The binder covers a stretch of a Bacillales phage tail protein where helices rich in methionine and phenylalanine lie beside a polar loop. All structures and binding effects described here come from computer prediction, not laboratory tests.

The target: MPFLTIKEEELEGKCTFKFDRVSDEKYNSQDQNGNDVGGFSTIYMGLLQFDIKALSQFWDCALSHLSSKEKPSLVEIEEALEARIEDEKEGVEVLFKEAFKAIDQSGFFKLTVKNFWKNLNMVEGMGGTDEEKEQNEKFLTIMKEARNELTA

The starting three-helix binder: ESEEDESDEKVRELMEALITLIKSVIKYIDEKKGNNPDFSDELDDVIKTFRKYAPDSDISDLMKLLFFLFRLFQEIQDQ

Backbone model:
């Protein structure tokens, strides 16, 4: 599991029931039709798209196993992430890989991640024309390449 | 320099593929939902939203819509 250093303490991020609960309470988002996306999906999709907001969302959830006195504030998390990005030549990519691997390879989210990719893989059977099938396959390839990069 | 132009072209290609995929998934769900009026109403709402907002949507907006469609399909399969 990944670690984030805050005030000279190395804090371990964990995928737990508290991760899941906080993700839904704080980071659930809605599509343009007003449907709930879910907190896990918002964070996981954000990491796949290299959305910087997903990094702070991940750590806010991943550190929720700590007691309220031990858990850093969101501002402290953001400052720690900023400091790592400044100190490392490829810091932002490393942060995305650490967060993504923690979720993608967790026992806790194993079935959720499996279902996410099962749904995406269904697109290979869709499309009425050769052009539609080609575009669907291109989308799937891009998403799989992003996952491969993040887990490498 | 030309790398930024290639990045813009790749974003455009992803957007086109995602729009095409959403249309494919909508059609697939329409075939699978049967006569359940609740699923038909939800799908109609998604279609109206997609048609109204897709020209101005970014990738994140469309991904959220796509994953709602996947949830809707799973609910159809679970009934």
């Amino acid at each position: 599991m990944p670690f984030l250093t805050i005030k000279e303490e190395e804090l371990e991020g964990k995928c737990t029931f508290k991760f899941d609960r906080v993700s839904d309470e704080k980071y659930n988002s809605q599509d343009q039709n007003g449907n709930d996306v879910g907190g896990f999906s918002t964070i996981y999709m954000g990491l796949l798209q290299f959305d910087i907001k997903a990094l702070s969302q991940f750590w806010d959830c991943a550190l929720s196993h700590l007691s309220s006195k031990e858990k850093p504030s969101l501002v402290e998390i953001e400052e720690a992430l900023e400091a790592r990005i400044e100190d490392e030549k490829e810091g932002v990519e490393v942060l995305f890989k650490e967060a993504f691997k923690a979720i993608d390879q967790s026992g806790f989210f194993k079935l959720t991640v499996k279902n996410f990719w099962k749904n995406l893989n269904m697109v290979e059977g869709m499309g009425g024309t050769d052009e539609e099938k080609e575009q669907n396959e291109k989308f799937l390839t891009i998403m799989k390449e992003a996952r491969n990069e993040l887990t490498a | 320099e030309s790398e930024e132009d290639e990045s813009d072209e790749k974003v455009r290609e992803l957007m086109e593929a995602l729009i095409t995929l959403i249309k494919s998934v909508i059609k697939y769900i329409d075939e699978k939902k049967g006569n359940n009026p609740d699923f038909s109403d939800e799908l109609d709402d998604v279609i109206k939203t997609f048609r109204k907002y897709a020209p101005d949507s970014d990738i994140s907006d469309l991904m959220k819509l796509l994953f709602f469609l996947f949830r809707l399909f799973q609910e159809i399969q679970d009934q």

Each round alters the reference, the best design so far. Changed residues are always the binder's, and those they touch are the target's.

## Round 1

Phenylalanine goes in place of Asp5, which has no stable target contact. Does this improve predicted binding?

Result: No, it is neither better nor worse. Phe5 also stays clear of the target, and the reference stands.

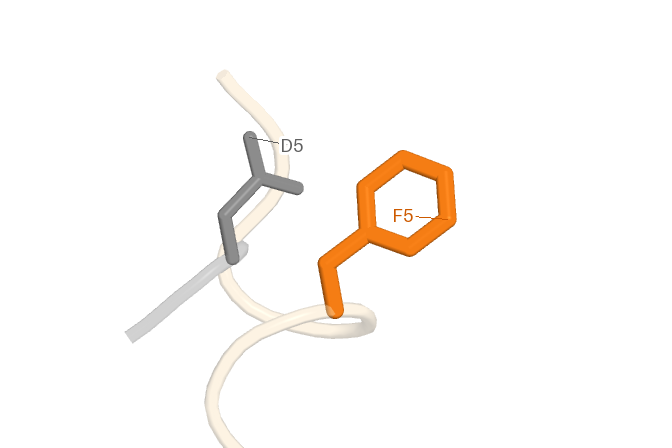
Phenylalanine in place of Asp5, with no target residue nearby; close-ups show old side chains in gray, new ones in orange and target residues in blue. Each close-up shows one of several predicted models, with close polar atoms joined by dashes; some don't hold up in repeat predictions, and the text doesn't count them.

## Round 2

Asparagine goes in place of Phe73, which rests against Met122. Should this variant bind worse than the reference?

Result: Yes, far worse in the prediction, and it is dropped. No reliable binding pose emerges, so contacts cannot establish the cause.

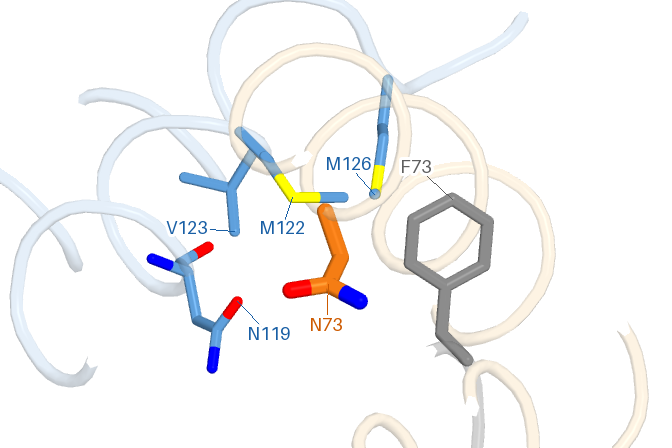
Asparagine in place of Phe73, overlaid on the earlier pose, near target Asn119, Met122, Val123 and Met126.

## Round 3

Leucine goes in place of Ala17, which touches Gln135 and Phe139. Is this a downgrade?

Result: No, a predicted upgrade, and the new reference. Leu17 keeps those partners and reaches Lys138, which also forms a salt bridge with binder Glu13. The longer nonpolar side chain probably fills space that alanine leaves open.

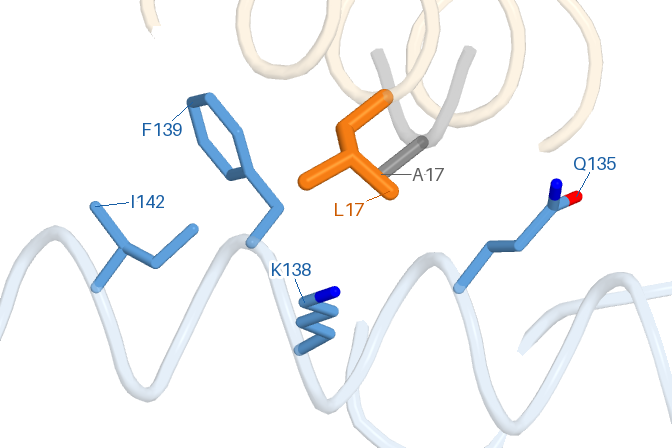
Leucine in place of Ala17, beside target Gln135, Lys138, Phe139 and Ile142.

## Round 4

Asparagine goes in place of Arg71, which hydrogen-bonds to the Asp36 backbone and touches Val37. Does binding improve?

Result: No, predicted binding is about level, and arginine stays. Asn71 loses hold of the loop, but new packing by binder Met63 on target Met143 and binder Phe70 on target Phe116 may compensate.

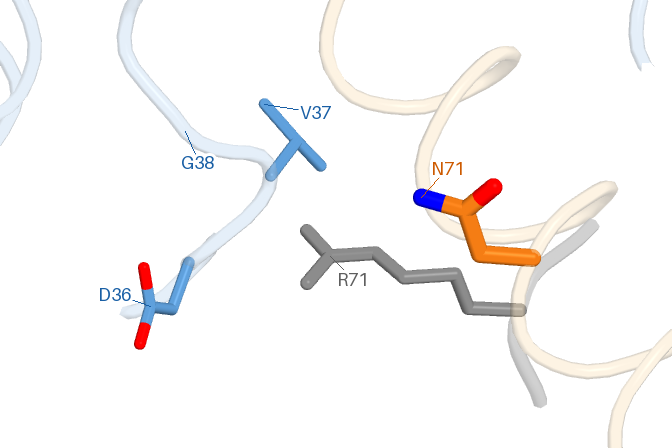
Asparagine in place of Arg71, near target Asp36, Val37 and Gly38.

## Round 5

Alanine goes in place of Leu21, aspartate in place of Thr49 and leucine in place of Phe68. Leu21 touches Val123, Asn136 and Phe139, Thr49 has no stable partner, and Phe68 touches Asn35. Should we expect weaker binding?

Result: No, it should bind better, and all three changes carry forward. Ala21 retains Phe139 and a backbone hydrogen bond to Asn136. Asp49 hydrogen-bonds to Asn33, despite the like charge of target Asp31 nearby, and Leu68 lies along Asn35, Asp36 and Val37. Binder Lys52 and Tyr53 gain hydrogen bonds to Gln32. A closer fit to the loop may help, though no single change can be credited.

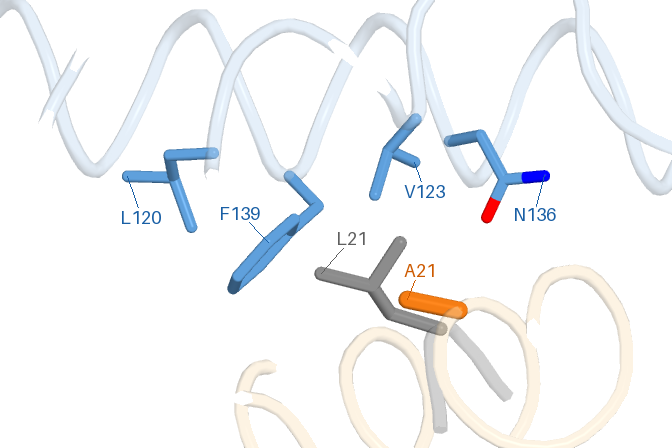
Alanine in place of Leu21, near target Leu120, Val123, Asn136 and Phe139.

## Round 6

Glutamine goes in place of Thr20, which touches Glu132 and hydrogen-bonds to Gln135. Does this count as a downgrade?

Result: No, essentially a lateral move in the prediction, so threonine stays. Gln20 touches both residues without the hydrogen bond, which seems dispensable.

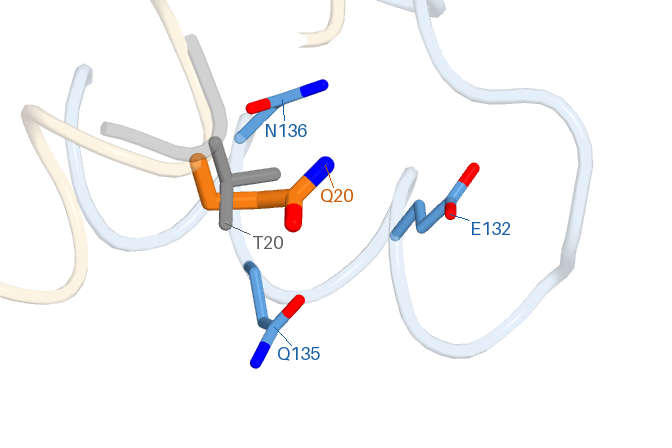
Glutamine in place of Thr20, beside target Glu132, Gln135 and Asn136.

## Round 7

Lysine goes in place of Tyr53, histidine in place of Phe67 and aspartate in place of Phe73. Tyr53 hydrogen-bonds to Gln32, Phe67 touches Met45, Phe116 and Leu120, and Phe73 touches Met122. Is this an improvement?

Result: No, computed binding is about the same, and the reference holds. Lys53 loses contact, while His67 keeps Met45 and hydrogen-bonds to the Val37 backbone, perhaps offsetting lost packing. Asp73 still touches Met122, so the setback in round 2 is not simply a matter of polarity.

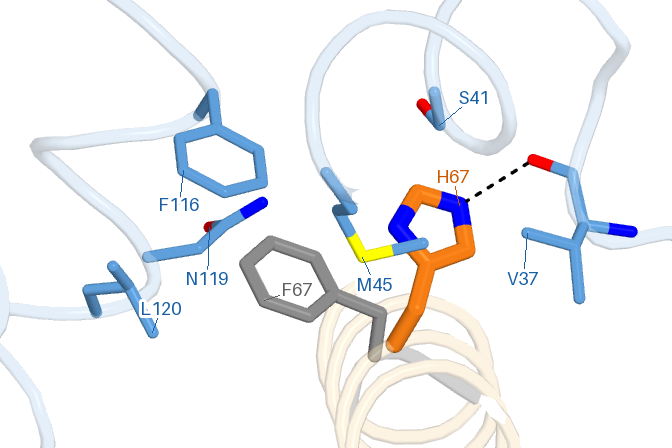
Histidine in place of Phe67, near target Val37, Met45, Phe116 and Leu120.

## Round 8

Serine goes in place of Asp45, glycine in place of Met63 and phenylalanine in place of Leu66. Asp45 grazes Asn33 and Asn35, Met63 touches Met45, Phe139 and Met143, and Leu66 touches Phe139. Should this bind worse?

Result: Yes, the prediction is worse, and the changes are discarded. Ser45 and Gly63 make no stable contact. Phe66 takes over the partners of binder Met63, but the pose shifts and hydrogen bonds to Gln32 are lost. The ring may fit poorly, or glycine may loosen the helix.

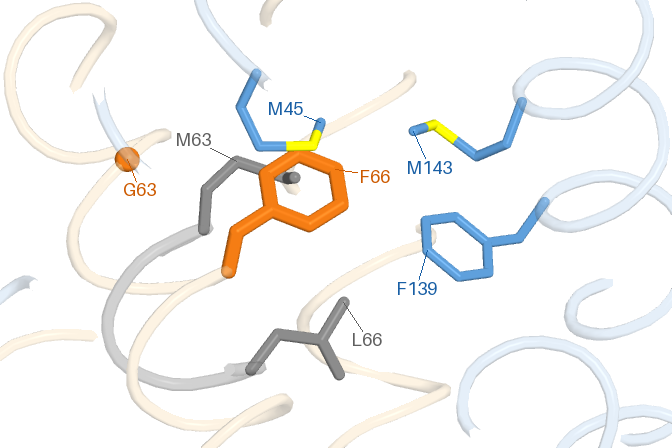
Phenylalanine in place of Leu66 and glycine in place of Met63, with the old binder overlaid on the new pose, near target Met45, Phe139 and Met143.

## Round 9

Alanine goes in place of Asp56, which has no lasting target contact. Is this a step down?

Result: No, a predicted sideways move that is not kept. Ala56 likewise has no partner, which probably explains the tie.

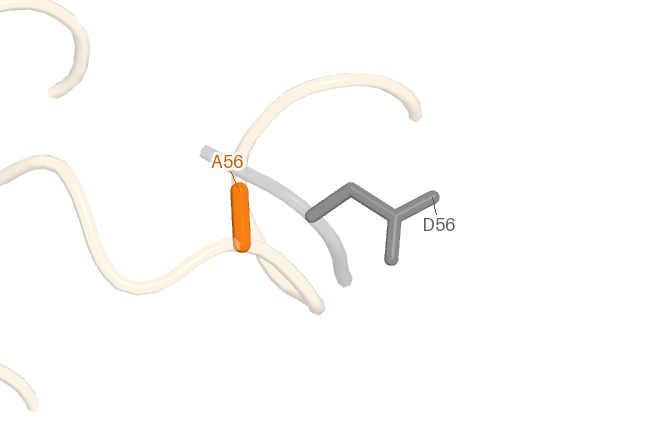
Alanine in place of Asp56, with no target residue close enough to draw.

## Round 10

Aspartate goes in place of both Glu13 and Phe70, and tyrosine in place of Phe67. Glu13 pairs with Lys138, Phe67 touches Met45, Phe116 and Leu120, and Phe70 touches Asn119, Leu120, Met122 and Val123. Does the variant improve on the reference?

Result: No, it is predicted to be level and is set aside. Asp13 loses the salt bridge and the pose shifts. Tyr67 now meets Val37, Thr42 and Met45, while Asp70 touches Met45 and hydrogen-bonds to Ser41. The tie may reflect an alternative fit more than tolerance of charge at the old site.

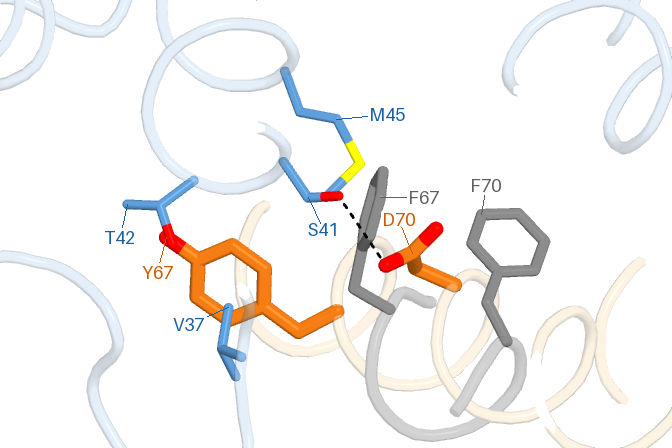
Tyrosine in place of Phe67 and aspartate in place of Phe70, with the old binder overlaid on the new pose, near target Val37, Ser41, Thr42 and Met45.

## Round 11

Arginine goes in place of Lys64, tryptophan in place of Phe70 and leucine in place of Phe73. Lys64 hydrogen-bonds to Ser29 and touches Val37, Phe70 touches Asn119, Leu120, Met122 and Val123, and Phe73 touches Met122. Should binding weaken?

Result: Yes, it is modelled as worse, and the reference remains. Arg64 only brushes the loop, Trp70 hydrogen-bonds to Asn119 but loses Val123, and Leu73 keeps Met122. The lost Ser29 bond or tryptophan's bulk could be responsible.

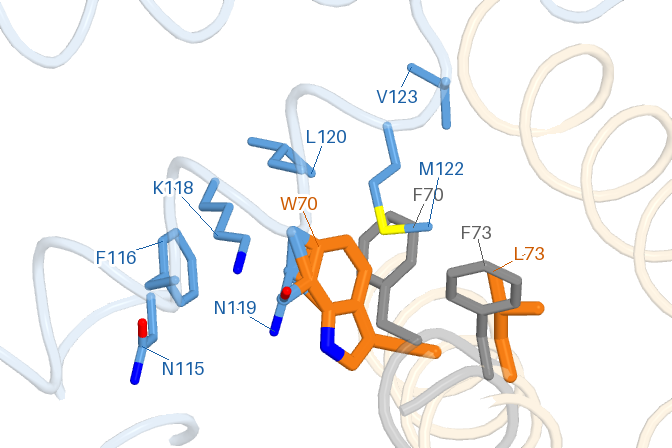
Tryptophan in place of Phe70 and leucine in place of Phe73, near target Asn119, Leu120, Met122 and Val123.

## Round 12

Phenylalanine again goes in place of Asp5, still without a target partner in the current reference. Is it a downgrade here?

Result: No, predicted binding barely moves, and aspartate stays. The ring apparently lies too far away to matter.

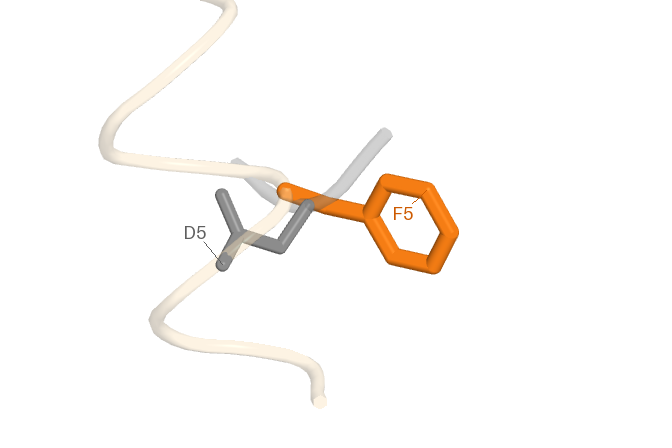
Phenylalanine in place of Asp5, with no target residue within drawing range.

## Round 13

Serine goes in place of Glu1, arginine in place of Glu4 and leucine in place of Phe70. Neither glutamate has a stable contact, while Phe70 touches Asn119, Leu120, Met122 and Val123. Does binding improve?

Result: Yes, a predicted improvement, and all three are kept. Ser1 and Arg4 stay off the interface, and Leu70 retains the ring's partners. Binder Val25 gains contact with Met126, and binder Lys27 pairs with Glu132. The smaller leucine may let the helices settle, though reduced negative charge could also contribute.

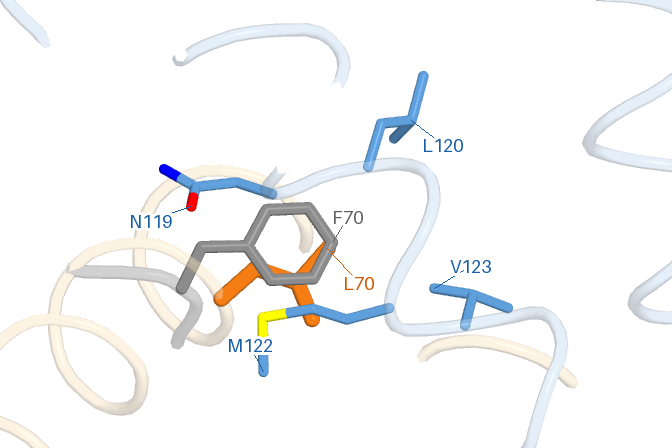
Leucine in place of Phe70, against target Asn119, Leu120, Met122 and Val123.

## Round 14

Asparagine goes in place of Leu68, which rests on Val37. Should this bind worse than the reference?

Result: No, it is expected to bind better and becomes the reference. Asn68 hydrogen-bonds to Asp31 and to the backbone of Asn35 and Asp36. Its amide probably suits this loop by satisfying polar groups that leucine cannot.

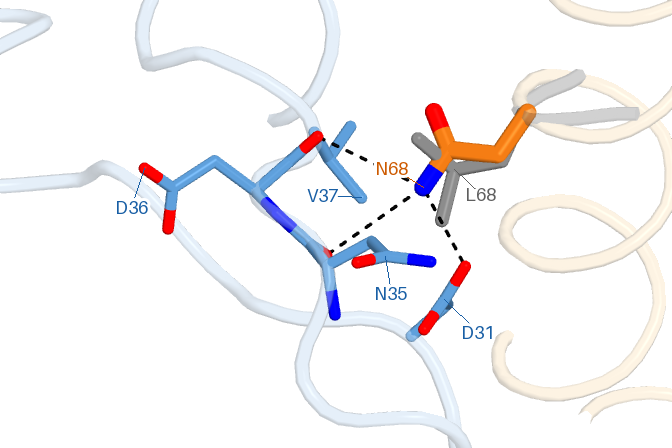
Asparagine in place of Leu68, beside target Asp31, Asn35, Asp36 and Val37.

## Round 15

Phenylalanine goes in place of Ser24, glutamine in place of Tyr28 and leucine in place of Phe67. Ser24 hydrogen-bonds to Asn136 and, like Tyr28, touches Met126. Phe67 touches Val37, Ser41, Met45 and Phe116. Is this a downgrade?

Result: Yes, a large predicted one, and it is dropped. Phe24 moves onto Gly127 and Glu132, Gln28 keeps Met126, and Leu67 retains only Met45 and Phe116. Hydrogen bonds to Gln135 and Asn136 vanish. Crowding by Phe24 is plausible, but its effect is not isolated.

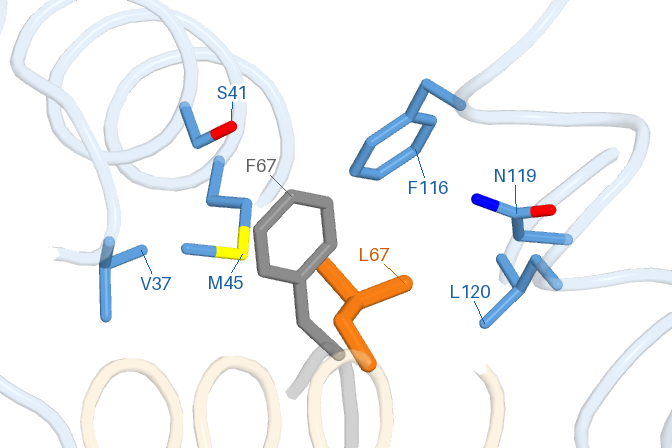
Leucine in place of Phe67, near target Val37, Ser41, Met45 and Phe116.

## Round 16

Tyrosine goes in place of Ser2, lysine in place of Glu75 and alanine in place of Asp78. None of the originals holds a target contact. Is this an improvement?

Result: No, predicted binding is neither better nor worse, and none is kept. The replacements also miss the target, which likely explains the tie.

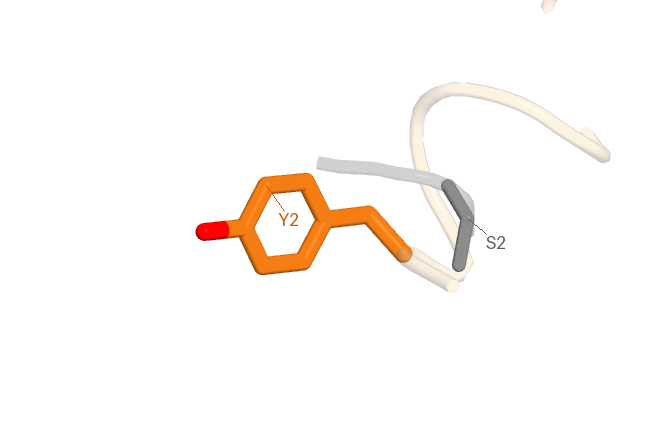
Tyrosine in place of Ser2, with the old binder overlaid on the new pose and no target residue nearby.

## Round 17

Isoleucine goes in place of Leu70, which touches Asn119, Leu120, Met122 and Val123. Should the variant bind worse?

Result: Yes, far worse in the prediction, so leucine stays. Ile70 reaches only Asn119. Isoleucine branches closer to the backbone, a shape that probably cannot follow this nonpolar patch.

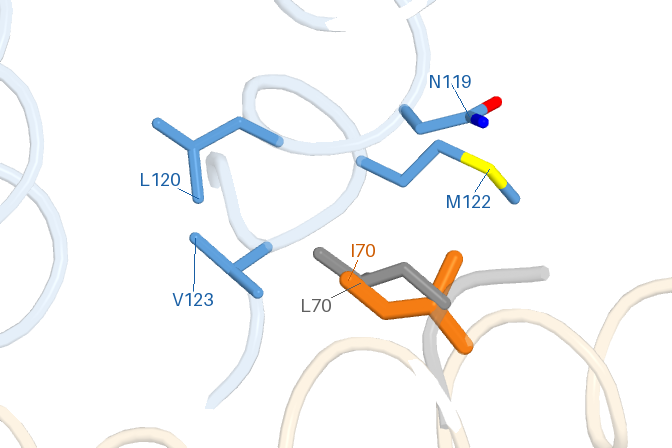
Isoleucine in place of Leu70, near target Asn119, Leu120, Met122 and Val123.

## Round 18

Tyrosine goes in place of Phe67, which touches Val37, Ser41, Met45 and Phe116. Should this be considered a downgrade?

Result: No, a predicted lateral move, and phenylalanine stays. Tyr67 keeps those partners and hydrogen-bonds to Ser41, perhaps only repaying the cost of taking its hydroxyl out of water.

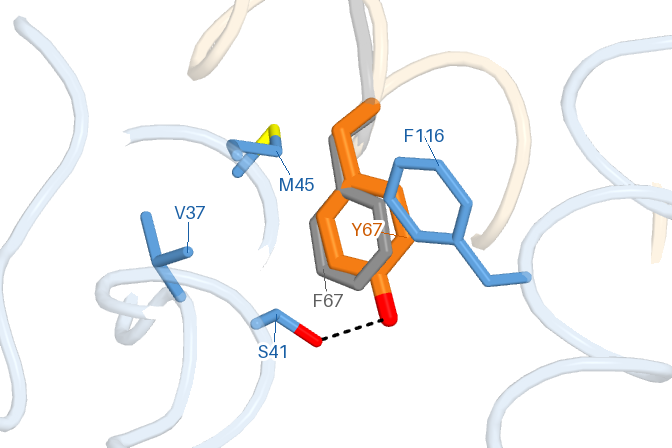
Tyrosine in place of Phe67, beside target Val37, Ser41, Met45 and Phe116.

## What the predictions favor

The best design comes from round 14 and is predicted to bind far better than the start, with a confidently modelled interface. It carries Ser1, Arg4, Leu17, Ala21, Asp49, Asn68 and Leu70.

Its sequence: SSERDESDEKVRELMELLITAIKSVIKYIDEKKGNNPDFSDELDDVIKDFRKYAPDSDISDLMKLLFNLLRLFQEIQDQ

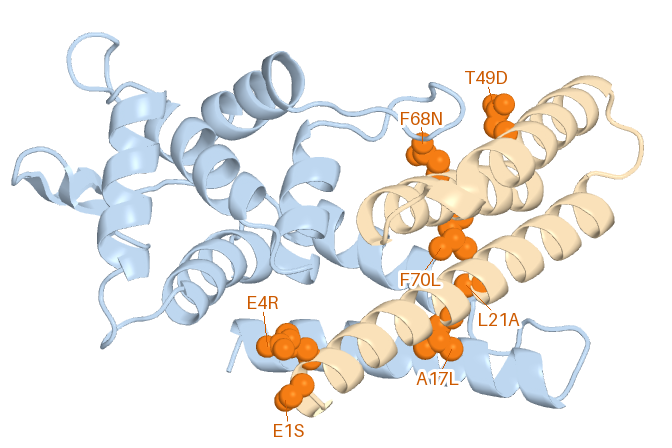
The final complex, with the target in pale blue, the binder in pale orange and side chains that differ from the start as orange spheres.

The predictions favor nonpolar packing against the target's helices. Binder Leu14, Leu17, Leu18, Met63 and Leu66 surround target Phe139, with leucine outperforming alanine at position 17. Binder Leu70 fits target Leu120, Met122 and Val123. At binder position 67, phenylalanine and tyrosine serve about equally against target Met45 and Phe116.

Against the target's loop, they favor hydrogen-bonding side chains, most clearly binder Asn68, accompanied by Asp49, Ser57 and Lys64.

They disfavor isoleucine at binder position 70 and asparagine at 73. Phenylalanine at 24 or 66, glycine at 63, arginine at 64 and tryptophan at 70 are also suspect, although each is tried only alongside other changes. Changes confined to positions away from the target offer little predicted gain.